Target, the addiction module toxin RelE from Candidatus Sungbacteria: MPARKIEWIEYSSKYTRSFRKLPRGIQEKAREREYIFMADAFDPRLKTHKLHGIFQGYWGYSVDNKYRVIFRFLNGSDALFFDIGLHPIYGGSE

Starting antibody Fv, numbered sequentially along each chain: VH: QVQLQQPGAELVKPGASVKLSCKASGYTSTNNVIHWVKQRPGHGLEWIGEIFLSSGNPNYNEKIQKKATLTADKSSSTAFMQLSSLTSEDSAVYYCAREDGETDEVVWGAGTTVTVSS VL: DILLTQSPAILSVSPGERVSFSCRASQSVDIDLHWYQQRTNGSPRLLIKYISELESGIPSRFSGSGSGTDFTLSINSVESEDIANYYCQQDAILTTTFGSGTKLEIK

The two are predicted to dock like this:
């Protein structure tokens, strides 16, 4: 199975604001997971999956047991990171 | 200080296209998003979409009929919106707004008044 | 899509009175609710971010409150320069939306 490489990530202002509020350990983990994501967006460690409801067309991947990144694929090999935070922030969108 | 320059007015015929510009200056952040907002006379504000100046990646409002194509020229810090197949319903003021991804600051342009007249 | 409903459409008050603007979201927007002022022939002006964070340069007579789906913008002593339309805006999801607006008139 070929890797889904991501060559560029756009960050929404919401993502950037949410990231700043994360515990430092989660910030470090998020940076590590972002590196994995760029190499292959579907790396099994990420548990990448489609979202539903108001986030139809978006995807999520795991930073750890509790924290997730909400993103969407853009044209080409780009992605938009929309938000990062605790699992419950998605509501019933998973 | 951040400034957004938009042309003041455009008069166009039905069925034509127009390309509106929004030149941003005075910012220091590299994460810049240009939003486009439509306001018909006597109406509220309708978000059309956004574009990242760094990559030229656009995102559009999927709940409205697509009339706009967003592009960007990173070297000139200018965003463009092309409106196609114009009708009288496209007569409006079109604002651009710059959102700073680092500071959450938002600055608005003065808007371009587009008049579609036969 | 998240619908923002503002009521009433028009508020008419005397100078010095307290006024409140209502905004209701069709579903929770968490803290991602912002308020704009737009004077006649002017550009929108951000007043308040994230429910209650007053923007730099905005007079302290403006305040915001609420949570989840119900939000309020307040002016504790209306001045003539406050004649404008007021819009709530959400960016809890990528497709941002604006409320229908409330026009403030001064008697």
């Amino acid at each position: 199975m070929p890797a889904r490489k991501i060559e560029w990530i756009e960050y929404s202002s919401k993502y950037t604001r949410s990231f700043r509020k994360l515990p430092r350990g989660i910030q470090e983990k998020a940076r590590e997971r972002e590196y994995i994501f760029m190499a292959d967006a579907f790396d099994p460690r990420l548990k990448t999956h489609k979202l539903h409801g108001i986030f139809q067309g978006y995807w999520g991947y795991s930073v750890d047991n509790k924290y997730r990144v909400i993103f969407r694929f853009l044209n080409g090999s780009d992605a938009l990171f929309f938000d990062i935070g605790l699992h419950p922030i998605y509501g019933g969108s998973e | 200080q951040v400034q957004l320059q938009q042309p003041g007015a455009e008069l166009v015929k039905p069925g034509a296209s127009v390309k509106l510009s929004c030149k941003a200056s005075g910012y220091t952040s590299t994460n810049n998003v240009i939003h486009w907002v439509k306001q018909r006379p006597g109406h509220g504000l309708e978000w059309i979409g956004e574009i990242f100046l760094s990559s030229g990646n656009p995102n559009y409002n999927e709940k409205i009929q697509k009339k706009a194509t967003l592009t960007a020229d990173k070297s000139s810090s200018t965003a463009f919106m092309q409106l196609s197949s114009l009708t009288s319903e496209d007569s409006a003021v079109y604002y651009c707004a710059r959102e700073d991804g680092e500071t959450d600051e938002v600055v608005w342009g003065a808007g371009t008044t587009v008049t579609v007249s036969s | 899509d998240i619908l923002l409903t503002q009521s009433p459409a028009i508020l008419s008050v005397s100078p010095g009175e307290r006024v409140s603007f209502s905004c209701r979201a069709s579903q929770s927007v968490d803290i991602d609710l912002h308020w704009y002022q737009q004077r006649t022939n002017g550009s929108p002006r951000l007043l308040i971010k994230y429910i209650s964070e007053l923007e730099s340069g905005i007079p302290s007579r403006f305040s915001g409150s609420g949570s989840g789906t119900d939000f309020t913008l307040s002016i504790n002593s209306v001045e003539s320069e406050d004649i404008a339309n007021y819009y709530c805006q959400q960016d809890a999801i990528l497709t941002t939306t604006f409320g229908s607006g409330t026009k403030l008139e001064i008697k």

All structures and binding effects described here are computed predictions, not experimental measurements.

## Mutant 1: VH 52 and 57

With VH Phe52Ser and Asn57His, the model finds the antibody far less likely to bind than the reference, the best design so far (here, the starting one). In the reference, these CDR-H2 residues lie against the target's strands: Phe52 packs on Glu10, Tyr11 and Leu80, while Asn57 touches Leu74 and hydrogen-bonds to Asp78. The mutant has no reliable pose. Losing the aromatic ring may matter, but either replacement could be responsible.

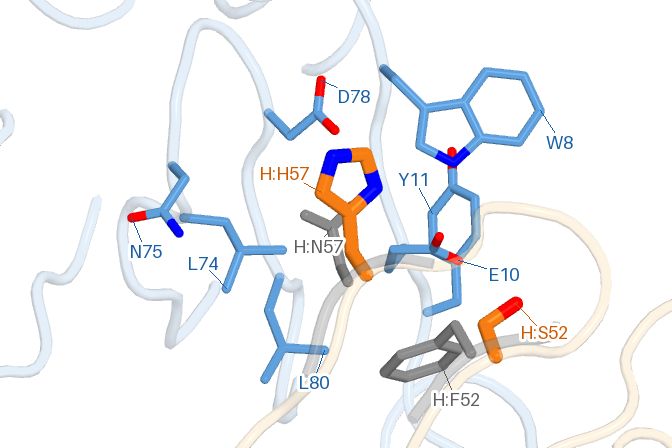
VH Phe52Ser and Asn57His overlaid on the earlier pose near target Glu10, Tyr11, Leu74, Asp78 and Leu80, with old side chains gray, new ones orange and target residues blue. Throughout, dashed lines are the polar contacts of just the one model drawn; a bond that most other predictions lack is treated as absent in the text.

## Mutant 2: VH 31 and VL 94

Combining VH Asn31Leu with VL Leu94Glu makes predicted binding far less likely. Asn31, in CDR-H1, hydrogen-bonds to the target's Tyr11 backbone, and Leu94, in CDR-L3, rests on target Tyr58, Leu80 and Phe82. The model cannot place the mutant confidently. Leucine cannot make that side-chain bond, and glutamate probably suits the hydrophobic patch poorly.

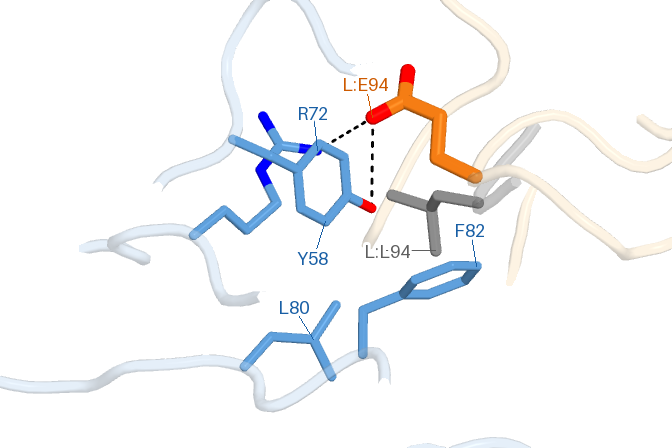
VL Leu94Glu beside target Tyr58, Leu80 and Phe82.

## Mutant 3: VL 50 and 94

VL Tyr50Lys plus Leu94Met is less likely to bind, by the model. Methionine keeps leucine's packing partners. Lys50, in CDR-L2, lies against target Arg17 as tyrosine does, but brings positive charge near Arg17 and Lys21. VL Glu53 also loses its salt bridge to Arg17. Repulsion is a plausible cause, though methionine may contribute.

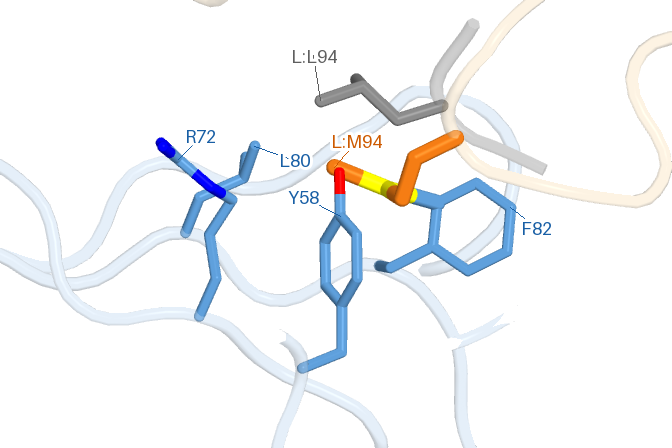
VL Leu94Met beside target Tyr58, Leu80 and Phe82.

## Mutant 4: VL 50 and 94

Pairing VL Tyr50Trp with Leu94Gln lowers the modelled likelihood of binding. Tryptophan preserves the packing on target Arg17, whereas glutamine keeps Tyr58 but loses Leu80 and Phe82. VH Asp104 also switches its salt bridge from target Arg17 to Arg20. Poorer hydrophobic coverage may explain the decline, although the replacements are not separated.

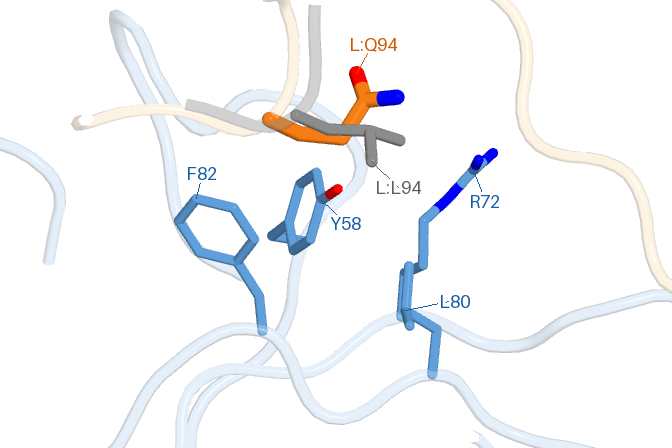
VL Leu94Gln with target Tyr58, Leu80 and Phe82.

## Mutant 5: VH 103 and VL 32

The mutant carrying VH Thr103Ile and VL Asp32Asn is more likely to bind, by the model, and becomes the reference. Neither residue at VH 103 contacts the target steadily. In CDR-L1, Asn32 trades aspartate's salt bridge with target Lys14 for a hydrogen bond. New backbone hydrogen bonds link VH Gly101 to target Ser13 and Arg20, and VL Asp91 to Lys14. The loops may sit better against this helix, but neither replacement can be credited alone.

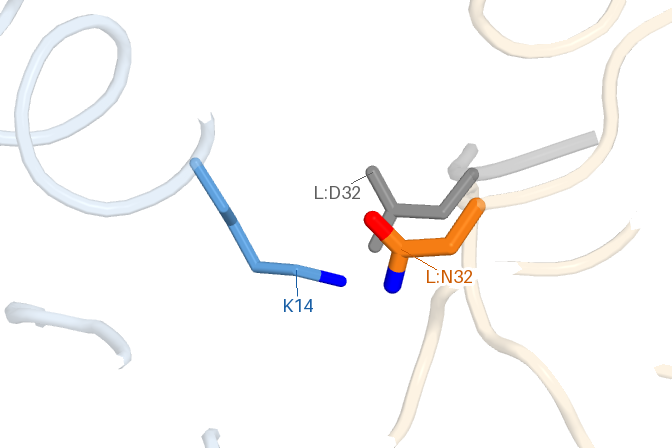
VL Asp32Asn beside target Lys14.

## Mutant 6: VH 101

VH Gly101Leu leaves the antibody far less likely to bind in the model. This CDR-H3 glycine bonds through its backbone to target Ser13 and Arg20, while leucine yields no dependable pose. Glycine probably permits a close approach or backbone shape that a bulky side chain prevents.

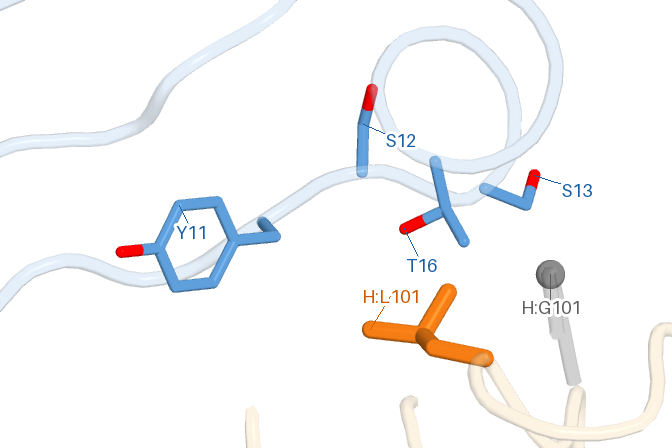
VH Gly101Leu near target Ser12, Ser13 and Thr16.

## Mutant 7: VH 59 and 99

Predicted binding becomes far less likely with VH Asn59His and Glu99Leu. Position 59, in CDR-H2, only grazes the target either way. In CDR-H3, Glu99 packs on target Ser13, whereas Leu99 makes a backbone hydrogen bond to it. VH Asn57 loses target Leu74 and Asp78, and VH Gly101 loses Ser13. Both loops appear disturbed, with the responsible replacement unclear.

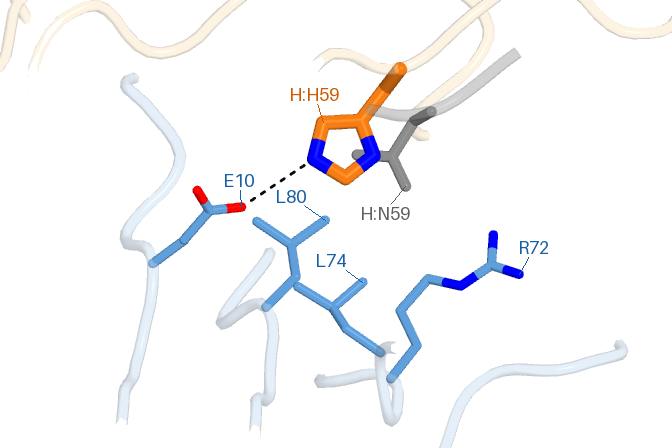
VH Asn59His near target Glu10, Arg72, Leu74 and Leu80.

## Mutant 8: VH 104

By the model, VH Asp104Gly is more likely to bind, so it is carried forward. The CDR-H3 aspartate forms salt bridges with target Arg17 and Arg20; glycine merely brushes Ser13. VH Gly101 now bonds to target Thr16 instead of Ser13 and Arg20. The contacts do not readily explain the gain. Exposed salt bridges can contribute little, and glycine may let the loop settle better.

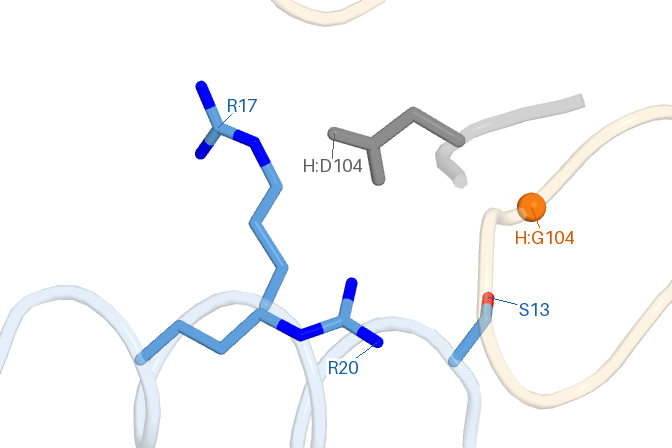
VH Asp104Gly with target Ser13, Arg17 and Arg20.

## Mutant 9: VL 91

VL Asp91Thr raises the predicted likelihood of binding and joins the reference. Both residues at this CDR-L3 position make a backbone hydrogen bond to target Lys14, and VL Leu94 loses its packing on target Tyr58. Neither observation accounts for the improvement. Perhaps a neutral residue is easier to shield from water here.

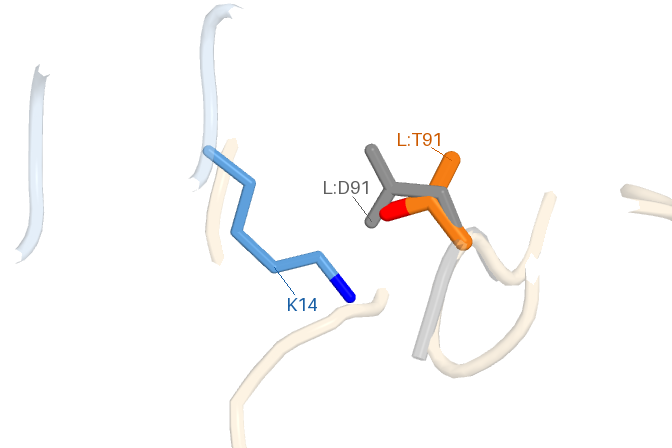
VL Asp91Thr beside target Lys14.

## Mutant 10: VH 54 and VL 93

Together, VH Ser54Lys and VL Ile93Ser are less likely to bind, according to the model. In CDR-H2, lysine gives up serine's hydrogen bond to target Glu10 and scarcely reaches Trp8. In CDR-L3, isoleucine covers target Ile54 and Phe55, but serine touches only Ile54. Either loss could matter, and new bonds from VH Asn57 to Glu10 and VH Asn59 to target Arg72 apparently do not compensate.

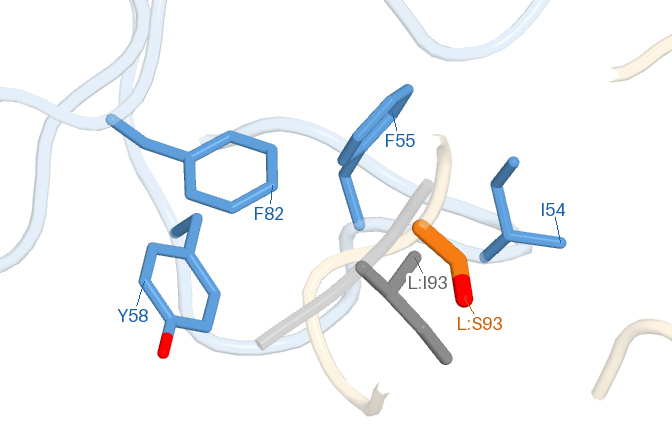
VL Ile93Ser near target Ile54 and Phe55.

## Mutant 11: VL 94

The model rates VL Leu94Asn far less likely to bind. In the current reference, leucine packs on target Phe82 and makes a backbone hydrogen bond to Tyr58. Asparagine bonds to and packs on Tyr58 but loses Phe82. This single replacement suggests that polar contacts cannot substitute for hydrophobic packing here, consistent with the glutamate and glutamine mutants.

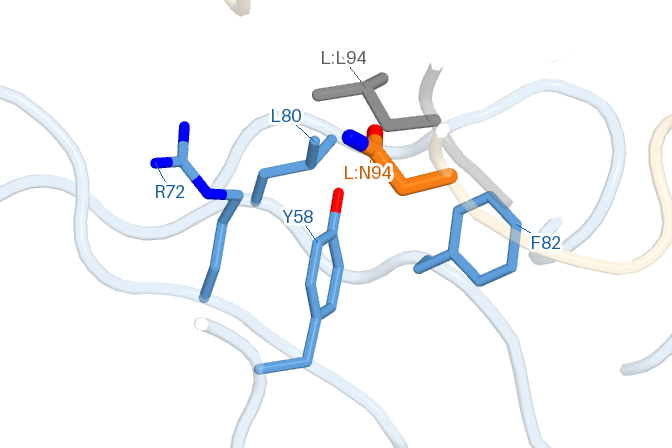
VL Leu94Asn with target Tyr58, Leu80 and Phe82.

## Mutant 12: VH 31

VH Asn31Lys is about as likely to bind as the reference, by the model, and is not kept. The hydrogen bond to the target's Tyr11 backbone gives way to a glancing contact, and VH Gly101 loses target Thr16. Asn31's bond thus seems dispensable, which points toward VL Leu94Glu in mutant 2, although leucine at VH 31 is not tested alone.

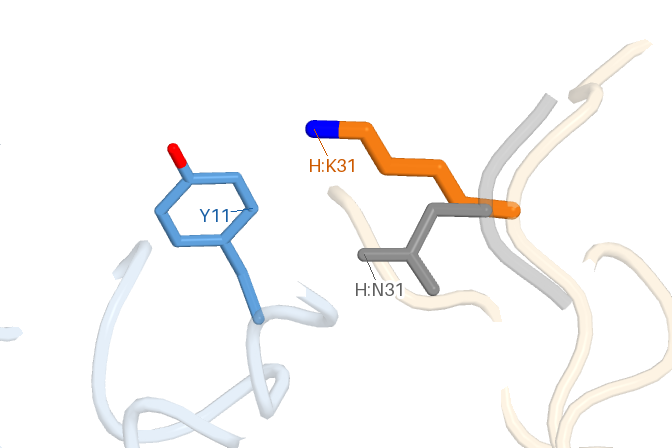
VH Asn31Lys beside target Tyr11.

## Mutant 13: VL 93

On its own, VL Ile93Ser makes modelled binding less likely. Serine again keeps target Ile54 and loses Phe55, while VL Ala92 loses its backbone bond to target Lys14. Serine is probably too small and polar to cover this hydrophobic loop, and could account for the decline in mutant 10.

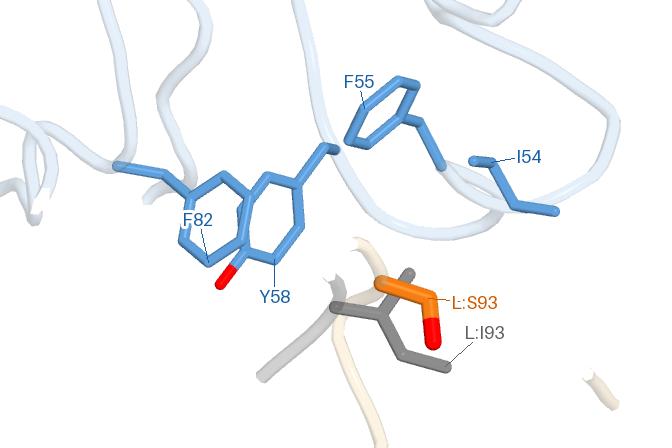
VL Ile93Ser beside target Ile54, Phe55 and Tyr58.

## Mutant 14: VH 57 and 101

VH Asn57Ser with Gly101Leu is far less likely to bind, the model predicts. The reference has Asn57 on target Leu74 and Asp78, and Gly101 bonded to Thr16; the mutant has no trustworthy pose. Given mutant 6, Leu101 is probably sufficient to cause this, so little is learned about Ser57.

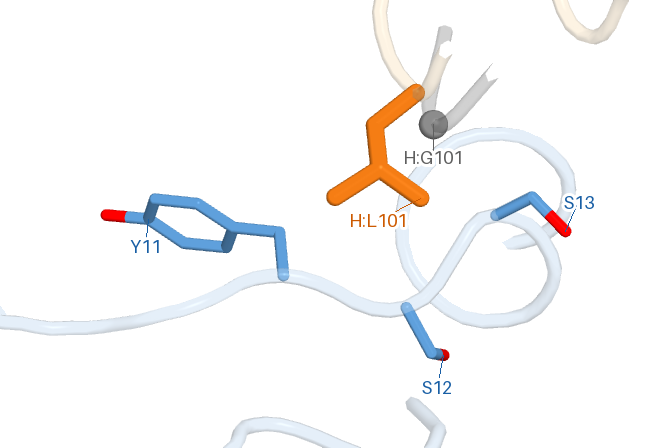
VH Gly101Leu overlaid on the earlier pose near target Tyr11, Ser12 and Ser13.

## Mutant 15: VH 54 and 57

With VH Ser54Lys and Asn57Ser, binding is predicted to be less likely. Lys54 packs on target Trp8 instead of bonding to Glu10, so its charge gains no salt bridge. Ser57, shorter than asparagine, only skims target Leu74 and Asp78. The lost hydrogen bonds probably matter, though their shares are unknown.

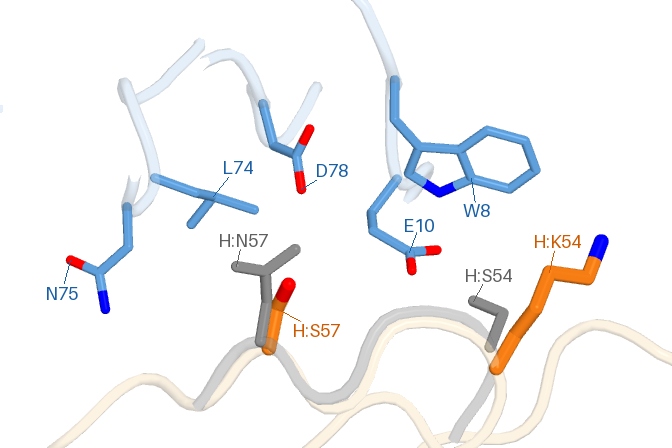
VH Ser54Lys and Asn57Ser with target Trp8, Glu10, Leu74 and Asp78.

## Mutant 16: VH 55 and 57

VH Ser55Gly and Asn57Lys give a mutant that is far less likely to bind, by the model. Ser55, in CDR-H2, holds target Glu10 through both backbone and side chain, while glycine makes no steady contact. The pose shifts, leaving Lys57 grazing target Pro44 instead of engaging Leu74 and Asp78. VH Ser54 also loses Glu10, suggesting that these CDR-H2 contacts jointly position the antibody.

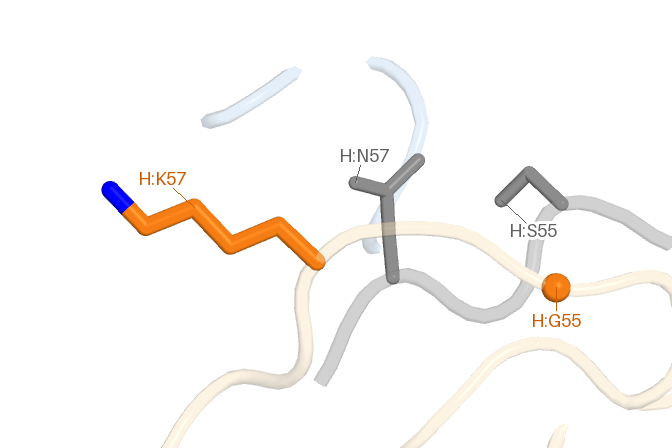
VH Ser55Gly and Asn57Lys, with the old binder overlaid on the new pose and no target residue close enough to draw.

## Mutant 17: VL 93

For VL Ile93Asp, the model makes binding far less likely. Aspartate keeps target Ile54 but loses Phe55. VL Leu94 picks up packing on Phe55 and Tyr58 while losing its backbone bond to Tyr58. The decline exceeds serine's, plausibly because placing a charge against hydrophobic residues adds to the cost of lost packing.

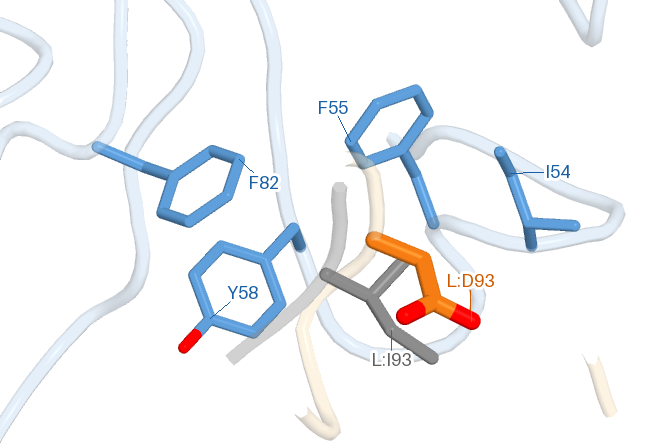
VL Ile93Asp near target Ile54, Phe55 and Tyr58.

## What the predictions favor

The best design is mutant 9, which carries VH Thr103Ile and Asp104Gly with VL Asp32Asn and Asp91Thr. By the model, it is far more likely to bind than the starting antibody, and its interface is predicted confidently.

Final sequence: VH: QVQLQQPGAELVKPGASVKLSCKASGYTSTNNVIHWVKQRPGHGLEWIGEIFLSSGNPNYNEKIQKKATLTADKSSSTAFMQLSSLTSEDSAVYYCAREDGEIGEVVWGAGTTVTVSS VL: DILLTQSPAILSVSPGERVSFSCRASQSVDINLHWYQQRTNGSPRLLIKYISELESGIPSRFSGSGSGTDFTLSINSVESEDIANYYCQQTAILTTTFGSGTKLEIK

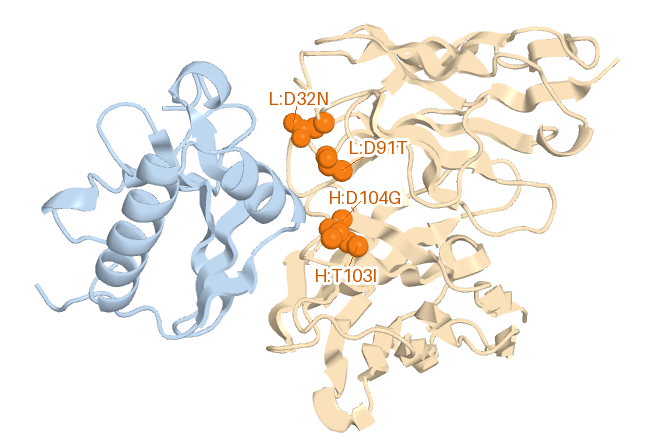
The final complex, with the target pale blue, the binder pale orange and side chains that differ from the start as orange spheres.

At the target's hydrophobic patch, the predictions favor branched nonpolar side chains: VL Ile93 on Ile54 and Phe55, and VL Leu94 on Phe82 beside Tyr58. Single replacements argue clearly against polar or charged residues here.

Along the target's strands, they favor keeping CDR-H2 intact, with aromatic VH Phe52 on Glu10 and Leu80, small hydroxyls at VH 54 and 55 for Glu10, and VH Asn57 for Leu74 and Asp78. This evidence comes from paired replacements and is less specific. VH 31 tolerates lysine.

Against the target's helix, they favor glycine at VH 101 and 104, and neutral polar residues at VL 32 and 91 near Lys14, though Asn32 is tested only alongside VH Ile103. The best design retains VH Glu99 at Ser13, VH Glu102 at Arg20, and VL Tyr50 and Glu53 at Arg17. Bulk at VH 101 is disfavored, as probably is positive charge at VL 50. Yet a basic helix does not reward every acidic residue: each predicted improvement removes an aspartate.